Researcher: The surface this binder covers is a helix with exposed hydrophobic side chains and arginines at one end, beside a stretch of beta sheet. It belongs to a Paenibacillus N-acetyltransferase, or possibly one domain of it.

The target sequence is MSDLNTVYIETERLVVRSFGEQDFEQFKRLLDLYGGWQRQKPKAKEFFDWHLSNYEKMDIITGTICLGVFEKETGEILGQVAAQEHDDLHEPEFGYGILPYAREKGYAKEAAKGTLGWIQEKYDIPYIIGTAAINNIPSQKVLEYCGFQLVDEQNLLIHMMNERHDFKYYRYYFHPLCLLYAFSLLHKNRRHPHEKARNFPSLRQSAGGCFFPNKIYND

The starting minibinder is SDEEEAERRLALALARAVISLMRSSGGRFSASRIAEVQAMLDTATETMDDDDIDDVGDAIMELLESN

Structure prediction before any mutation:
């Protein structure tokens, strides 16, 4: 049943899956999530084809994977989820967006939980990050509902706008033992600073922006 | 310093995450013990005092080791 280069995630009400060539017309509806992107036609086909090409590698660590969120019974596109390397932090980042007509029905939370489960099954990474603008409360709530832990606030560059904005920086730990180890090590270092305990990879990354447009429009 | 303040924020964030993990562990940890540690975390978050932060860490470590 499984194709090596396809994704099919089933939840209570949703199918979260890779796009195929037949999905172009529905994919175009996602352009509402990108704001001014609608004014850049005919680039829609190039953008779509680029997403399809990313399925050749299925690389969420250093690449970009975008999946469609479809209503199970109607097949209508409701939004997207994505995983990609953050341009400046160089960590895998999770993102999502729900089309305006489909918002406030819990679809973002449901799609995100299903996709995080899929990532946990298919990839061996300790965590994935999420960022949400400080004023984007709905996006923050979705991340927190899904089990993302608030770690810090960071001033990040949005490269597309060449502007720095304040974001909440979250982590989702796929393995509870990684969280416990990080906590224990830091606590030991604070109690015994002269012992030069080993550091985890830094949770405080350099400032920078990530282009994932739905973080701004996910309400 | 900025580095010390950032480390305090990180320590509090990790403590908060571990408390959340303990709450979701199917009753393995006493709710009253978790509530005590949460109150300590709330105090440390307000004060940003190293002693308060380290006391939270000690309480969490003790609870983890006893279960």
């Amino acid at each position: 049943m499984s194709d090596l280069n396809t994704v099919y995630i089933e939840t209570e009400r949703l199918v979260v899956r890779s796009f195929g060539e037949q999905d172009f017309e529905q994919f175009k509806r996602l352009l509402d999530l990108y704001g001014g992107w609608q004014r850049q036609k005919p680039k829609a086909k190039e953008f779509f084809d680029w997403h399809l090409s990313n399925y050749e590698k299925m690389d969420i660590i250093t690449g970009t994977i975008c999946l469609g969120v479809f209503e199970k019974e109607t097949g209508e596109i409701l939004g997207q989820v994505a995983a990609q390397e953050h341009d400046d932090l160089h960590e895998p980042e999770f993102g999502y967006g729900i089309l305006p007509y489909a918002r406030e029905k819990g679809y973002a939370k449901e799609a995100a939980k299903g996709t995080l489960g899929w990532i946990q099954e298919k990839y061996d990474i300790p965590y994935i990050i999420g960022t949400a603008a400080i004023n984007n409360i709905p996006s923050q709530k979705v991340l927190e509902y899904c089990g993302f832990q608030l770690v810090d606030e960071q001033n990040l560059l949005i490269h597309m706008m060449n502007e720095r904005h304040d974001f909440k920086y979250y982590r989702y730990y796929f393995h509870p033992l990684c969280l416990l180890y990080a906590f224990s090590l830091l606590h030991k270092n604070r109690r015994h600073p002269h012992e030069k305990a080993r550091n985890f990879p830094s949770l405080r990354q350099s400032a920078g922006g990530c282009f994932f447009p739905n973080k701004i429009y996910n309400d | 310093s900025d580095e010390e303040e950032a480390e305090r924020r990180l320590a509090l964030a990790l403590a908060r995450a571990v408390i959340s993990l303990m709450r979701s562990s199917g009753g393995r940890f006493s709710a009253s013990r978790i509530a005590e540690v949460q109150a300590m975390l709330d105090t440390a978050t307000e004060t940003m005092d190293d002693d308060d932060i380290d006391d939270v860490g000690d309480a969490i470590m003790e609870l983890l080791e006893s279960n």

Modeller: All structures and binding effects here are computed, not measured. The binder docks through its first and third helices. It has 67 residues, so any higher residue number belongs to the target.

Researcher: Round one is p.Leu64Ile, in the third helix, where leucine rests on target Leu180. Tighter, looser or the same?

Modeller: Predicted to be about the same, so the starting design remains the current lead. Isoleucine only grazes Leu180, apparently at little cost.

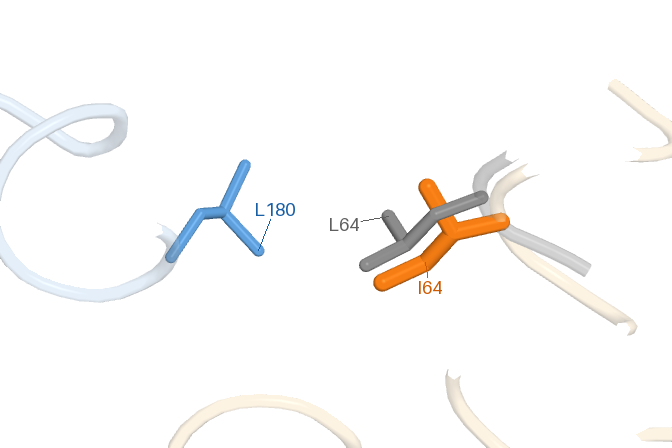
Close-up of p.Leu64Ile near target Leu180, with old side chains gray, new ones orange and target residues blue. The close-ups each come from a single predicted structure, whose polar contacts are dashed; the text counts only contacts that most of the models share.

Researcher: Next is p.Asp54Gln + p.Ile60Thr + p.Leu64Lys. Asp54 pairs with Arg190 and lies against Arg191, Ile60 touches Phe183, and Leu64 meets Leu180. How does it compare?

Modeller: It probably underperforms the current lead by far. No reliable pose emerges. Losing a salt bridge while making hydrophobic contacts polar could explain that, though the effects can't be separated.

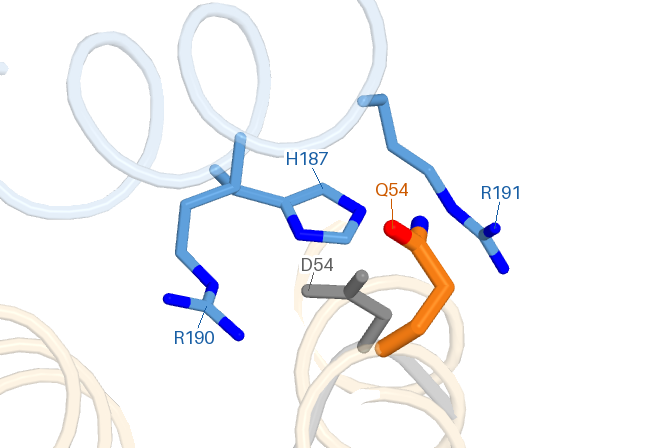
p.Asp54Gln, overlaid on the earlier pose, with target His187, Arg190 and Arg191.

Researcher: Is the binder improved by p.Glu7Asn + p.Ala17Gln + p.Met61Gln? In the first helix, Glu7 touches Leu186 and pairs with Arg190, while Ala17 meets Gln149 and Leu179. Met61 covers Phe183 and Ser184.

Modeller: It appears so in the prediction, and this becomes the current lead. Asn7 hydrogen-bonds to Arg190, and Gln61 only brushes its neighbours. Gln17 keeps alanine's contacts and reaches the Leu150 backbone with a hydrogen bond. That may help anchor the helix, but the credit is shared.

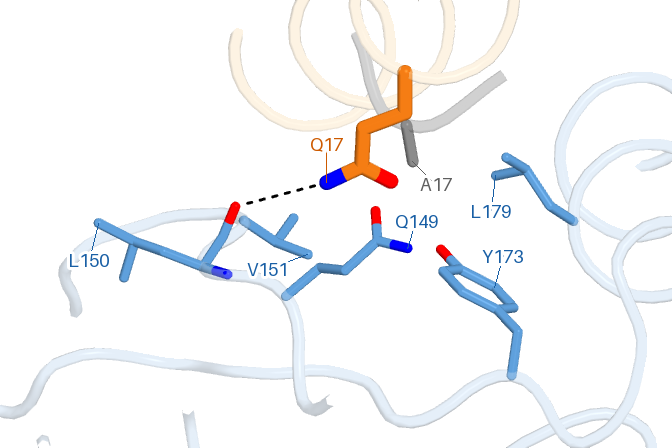
p.Ala17Gln with target Gln149, Leu150 and Leu179.

Researcher: Good or bad idea, p.Ala13Ser + p.Gly57Thr + p.Leu64Ile? Ala13 sits on Val151, Gly57 skims Phe183 and His187, and Leu64 lies by Leu180.

Modeller: Bad idea: predicted binding drops sharply. Without a dependable pose, the contacts can't identify a cause.

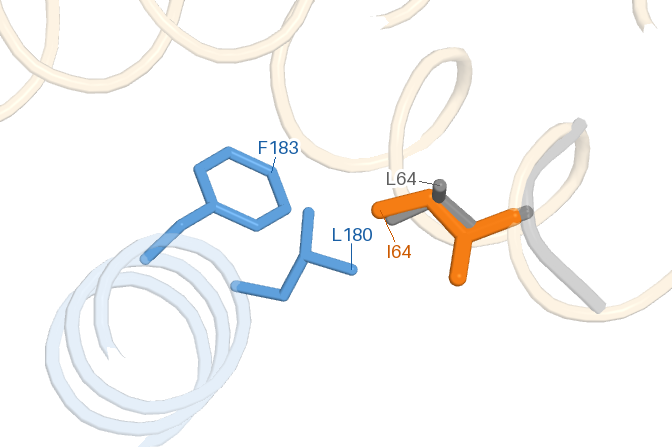
p.Leu64Ile, overlaid on the earlier pose, with target Leu180 and Phe183.

Researcher: What is the verdict on p.Ala13Ser alone, replacing that methyl against Val151?

Modeller: Looser, as modelled. Serine keeps the Val151 contact and hydrogen-bonds to the Leu150 backbone, but Gln17 loses its bond there. The hydroxyl may merely displace an existing partner while being costlier to bury.

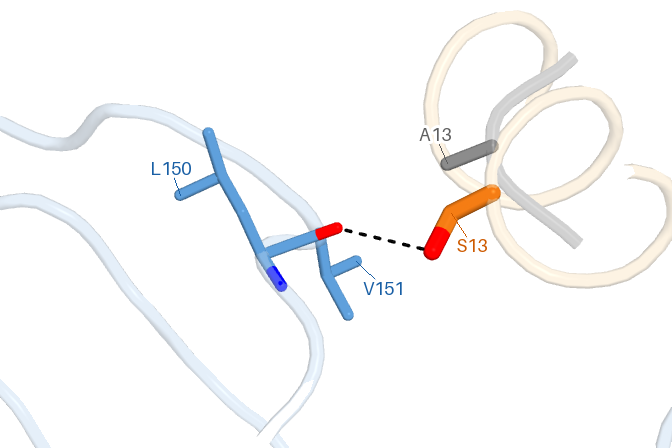
p.Ala13Ser with target Leu150 and Val151.

Researcher: How does p.Ala15Ser + p.Gly57Thr compare? Both old residues skim Phe183, and Gly57 also brushes His187.

Modeller: It is predicted to outperform the current lead, and replaces it. Ser15 stays peripheral, while Thr57 settles against Phe183, plausibly filling space glycine leaves empty. Gln61 gains contact with His187, though Asp58 loses a backbone hydrogen bond to it and Asp54 leaves Arg191. Neither mutation is isolated.

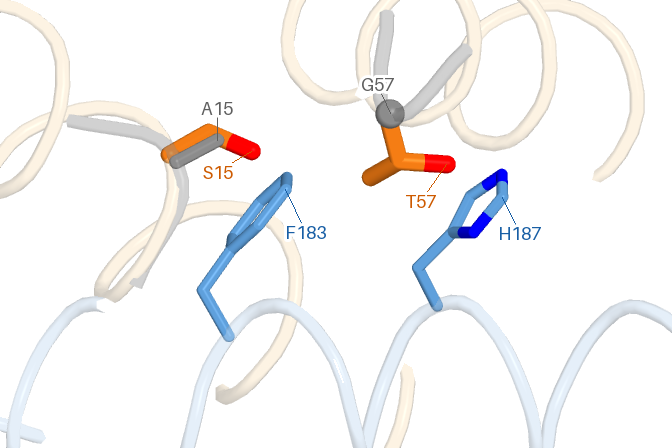
p.Gly57Thr + p.Ala15Ser with target Phe183 and His187.

Researcher: Does p.Glu3Arg + p.Arg9Met + p.Ile60Met help? Glu3 has no steady partner, Arg9 forms a salt bridge with Asp152, and Ile60 touches Phe183.

Modeller: It appears not; computed binding is far worse, with no trustworthy pose. Methionine can't replace Arg9's charge, which is one possible cause.

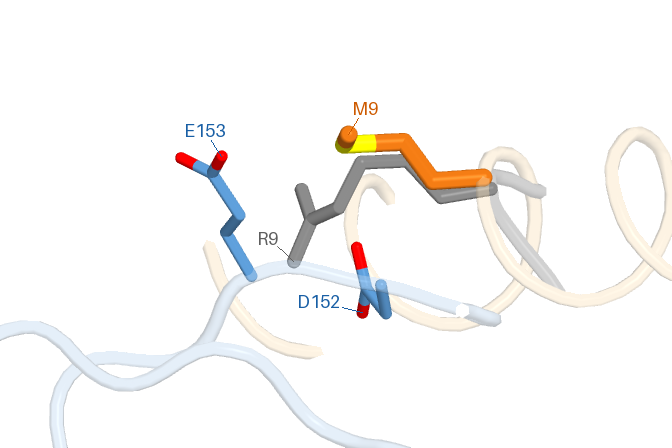
p.Arg9Met, overlaid on the earlier pose, with target Asp152 and Glu153.

Researcher: Is p.Leu64Ile a good idea on the current lead, where Leu64 touches both Leu180 and Phe183?

Modeller: Good idea: predicted affinity rises, and it is carried forward. Isoleucine keeps both contacts, while Leu21 gains Leu179 and Asp54 regains Arg191. The same mutation is neutral in round one, so its benefit seems to depend on the surrounding residues.

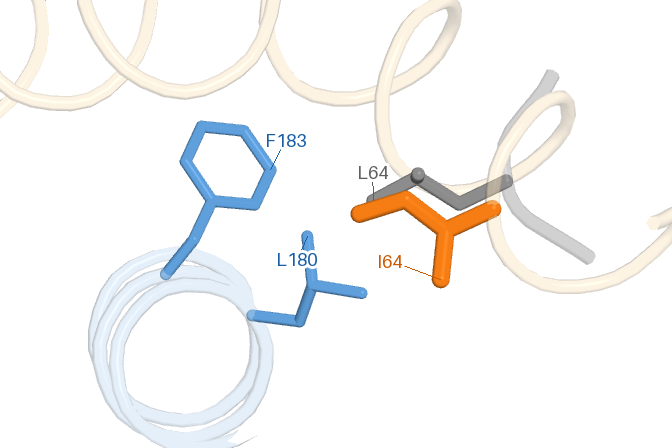
p.Leu64Ile with target Leu180 and Phe183.

Researcher: Give a verdict on p.Ala6Ser + p.Asn7Leu + p.Leu14Ile. Ala6 grazes Asp152, Asn7 bonds to Arg190, and Leu14 lies on Phe183 and Leu186.

Modeller: Much looser in the prediction. The binder adopts a different pose, with Ser6 free, Leu7 against Phe183, Leu186 and Arg190, and Ile14 over towards Tyr173 and Pro176. Trading a directional hydrogen bond for a greasy side chain may let the helix slide.

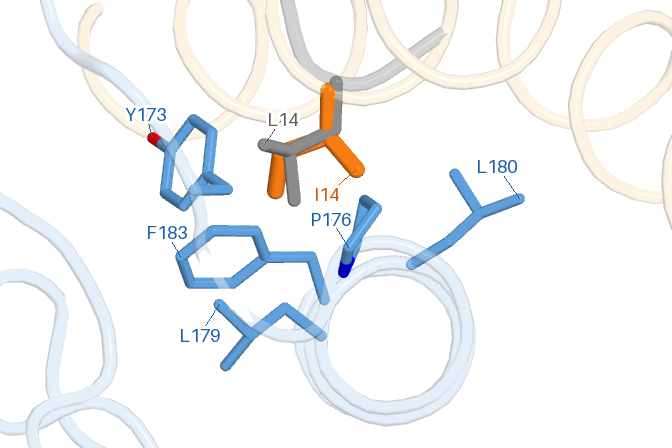
p.Leu14Ile with target Tyr173, Pro176 and Phe183, the old binder overlaid on the new pose.

Researcher: How does p.Arg9Leu compare, replacing the arginine paired with Asp152?

Modeller: It is expected to fall far below the current lead. Leu9 finds no steady partner, and Asp54 loses Arg191. This lone mutation suggests the salt bridge is an important anchor, consistent with the methionine variant.

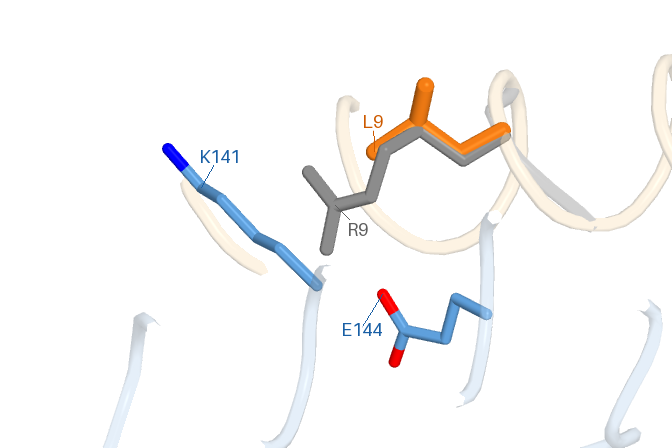
p.Arg9Leu with target Lys141 and Glu144, the old binder overlaid on the new pose.

Researcher: Is p.Asp54Glu an improvement? Asp54 pairs with Arg190 and leans on Arg191.

Modeller: It appears not; modelled binding worsens. Glutamate keeps the salt bridge but leaves Arg191, and Ile53 loses Arg190. The charge is unchanged, so the extra length probably fits less well.

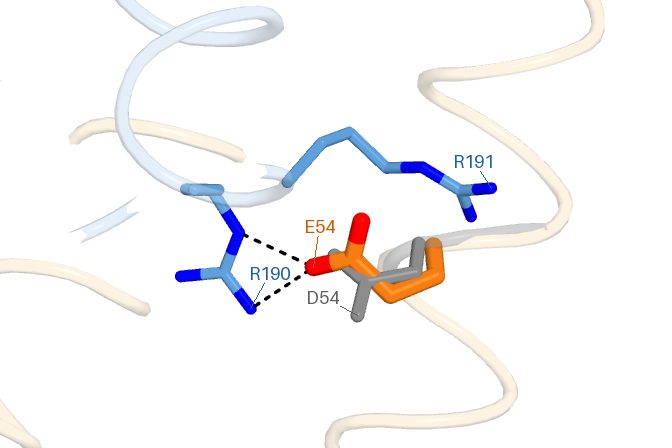
p.Asp54Glu with target Arg190 and Arg191.

Researcher: Good or bad idea, p.Glu5Asp + p.Leu21Tyr + p.Thr57Gly? Glu5 has no steady contact, Leu21 meets Pro176, Leu179 and Leu180, and Thr57 rests on Phe183.

Modeller: Bad idea, with a large predicted drop. Asp5 stays free, Tyr21 misses Leu179, Gly57 hardly reaches Phe183, and Gln61 stops packing against Ser184 and His187. Poorer packing by both helices is the likely reason.

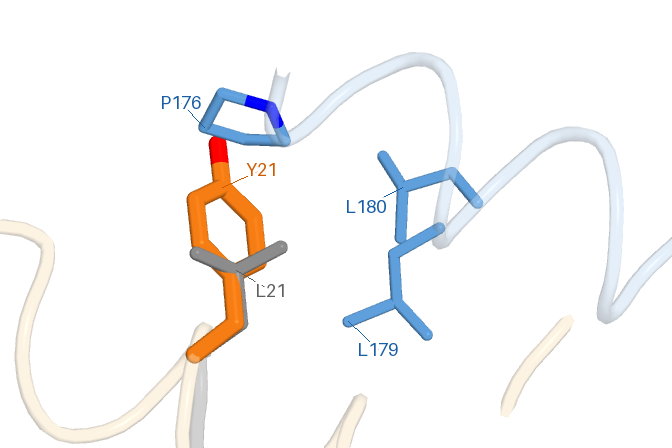
p.Leu21Tyr with target Pro176, Leu179 and Leu180.

Researcher: Tighter or looser with p.Arg9His + p.Ala13Gly + p.Ser15Asn? Arg9 pairs with Asp152, Ala13 sits on Val151, and Ser15 skims Phe183.

Modeller: Far looser, as computed. All the new residues make only glancing contact. The salt bridge goes, along with Gln17's backbone bond and Leu14's contact with Phe183, so the first helix seems to lose its grip.

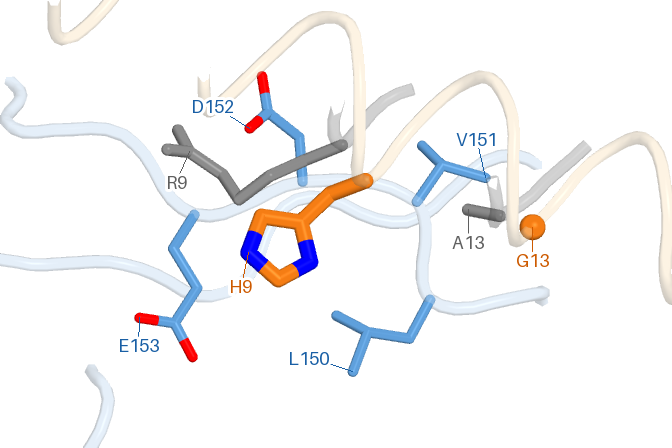
p.Arg9His + p.Ala13Gly with target Val151 and Asp152.

Researcher: Evaluate p.Gln17Met. Glutamine touches Gln149 and Leu179 and bonds to the Leu150 backbone.

Modeller: Its predicted binding roughly matches the current lead, which stays. Methionine keeps the packing and adds Tyr173, while binder Arg16 takes over the backbone bond, perhaps compensating for the lost amide.

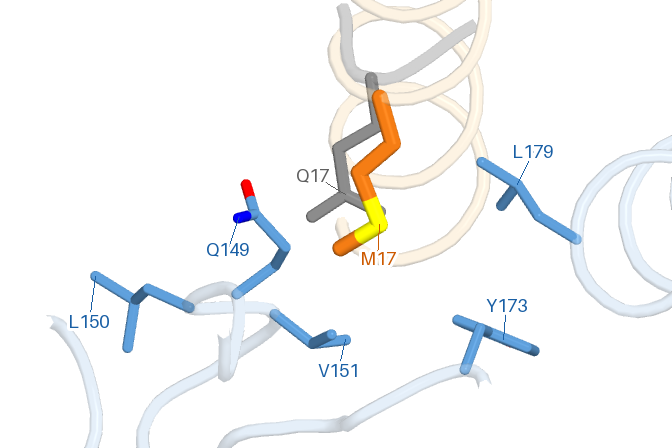
p.Gln17Met with target Gln149, Leu150, Tyr173 and Leu179.

Researcher: Does p.Ala11Trp + p.Gln17Tyr improve it? Ala11 brushes Leu186 and Arg190, and Gln17 lies against Gln149 and Leu179, bonded to Leu150.

Modeller: It appears not; predicted binding is much worse. Trp11 spreads from Phe183 to Arg190 and Tyr17 reaches Tyr173, but the pose shifts. The hydrogen bonds from positions 7 and 17 disappear, and Leu10 leaves Leu186. The rings may be too bulky together.

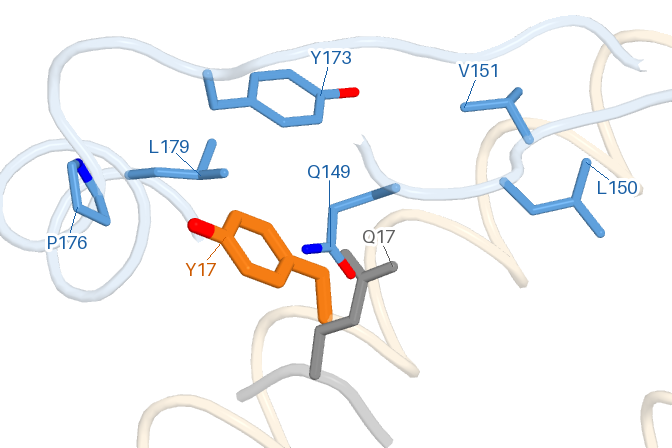
p.Gln17Tyr with target Gln149, Tyr173 and Leu179.

Researcher: Is p.Asp54Thr a good idea, where aspartate pairs with Arg190 and touches Arg191?

Modeller: Bad idea; expected affinity falls. Threonine keeps Arg191 but can't form the salt bridge, and Gln17 loses Gln149. Taken with the glutamate result, this suggests both charge and length matter.

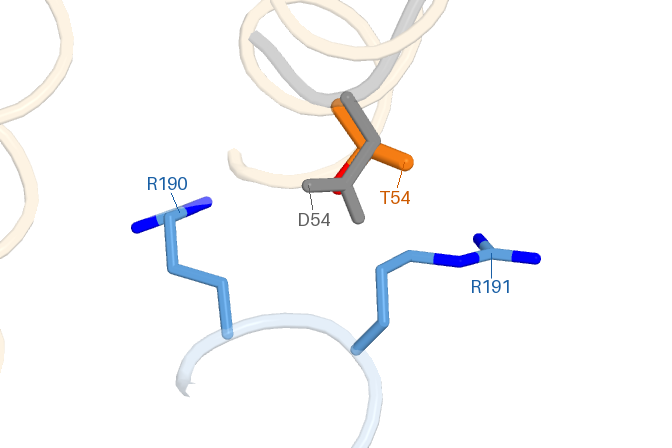
p.Asp54Thr with target Arg190 and Arg191.

Researcher: Which design comes out best overall?

Modeller: The one from round eight, carrying p.Glu7Asn + p.Ala15Ser + p.Ala17Gln + p.Gly57Thr + p.Met61Gln + p.Leu64Ile. It is predicted to bind far better than the start, with a confidently modelled interface.

Its sequence is SDEEEANRRLALALSRQVISLMRSSGGRFSASRIAEVQAMLDTATETMDDDDIDDVTDAIQELIESN

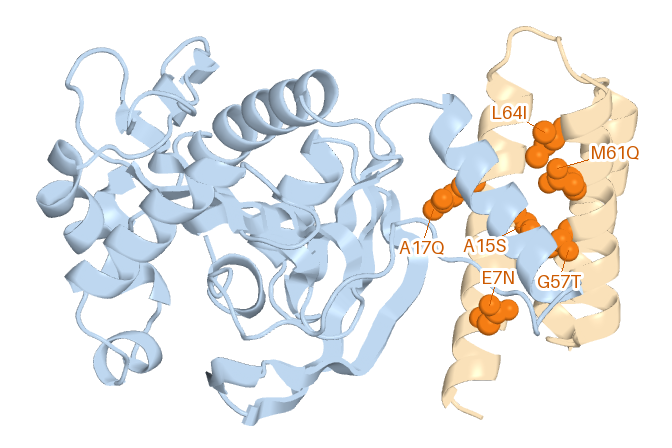
The final complex, target pale blue and binder pale orange, with side chains that differ from the start as orange spheres.

Researcher: What does this target want from a binder?

Modeller: The predictions favor mostly aliphatic side chains over target Leu179, Leu180, Phe183 and Leu186, supplied by binder Leu10, Leu14, Val18, Leu21, Thr57, Ile60 and Ile64. Small, nonpolar Ala13 suits Val151, and position 17 accepts a long, flexible glutamine or methionine.

Around that core, they favor matching charges: Arg9 for Asp152, and Asp50, Asp54 and Asp58 for Arg190 and Arg191. Asn7 and Gln61 add hydrogen bonds to Arg190 and Ser184.

They argue against removing the charge at 9 or 54, lengthening Asp54, or adding a hydroxyl at 13. Aromatics at 11, 17 and 21 also look unfavorable, though that evidence comes only from combined mutations.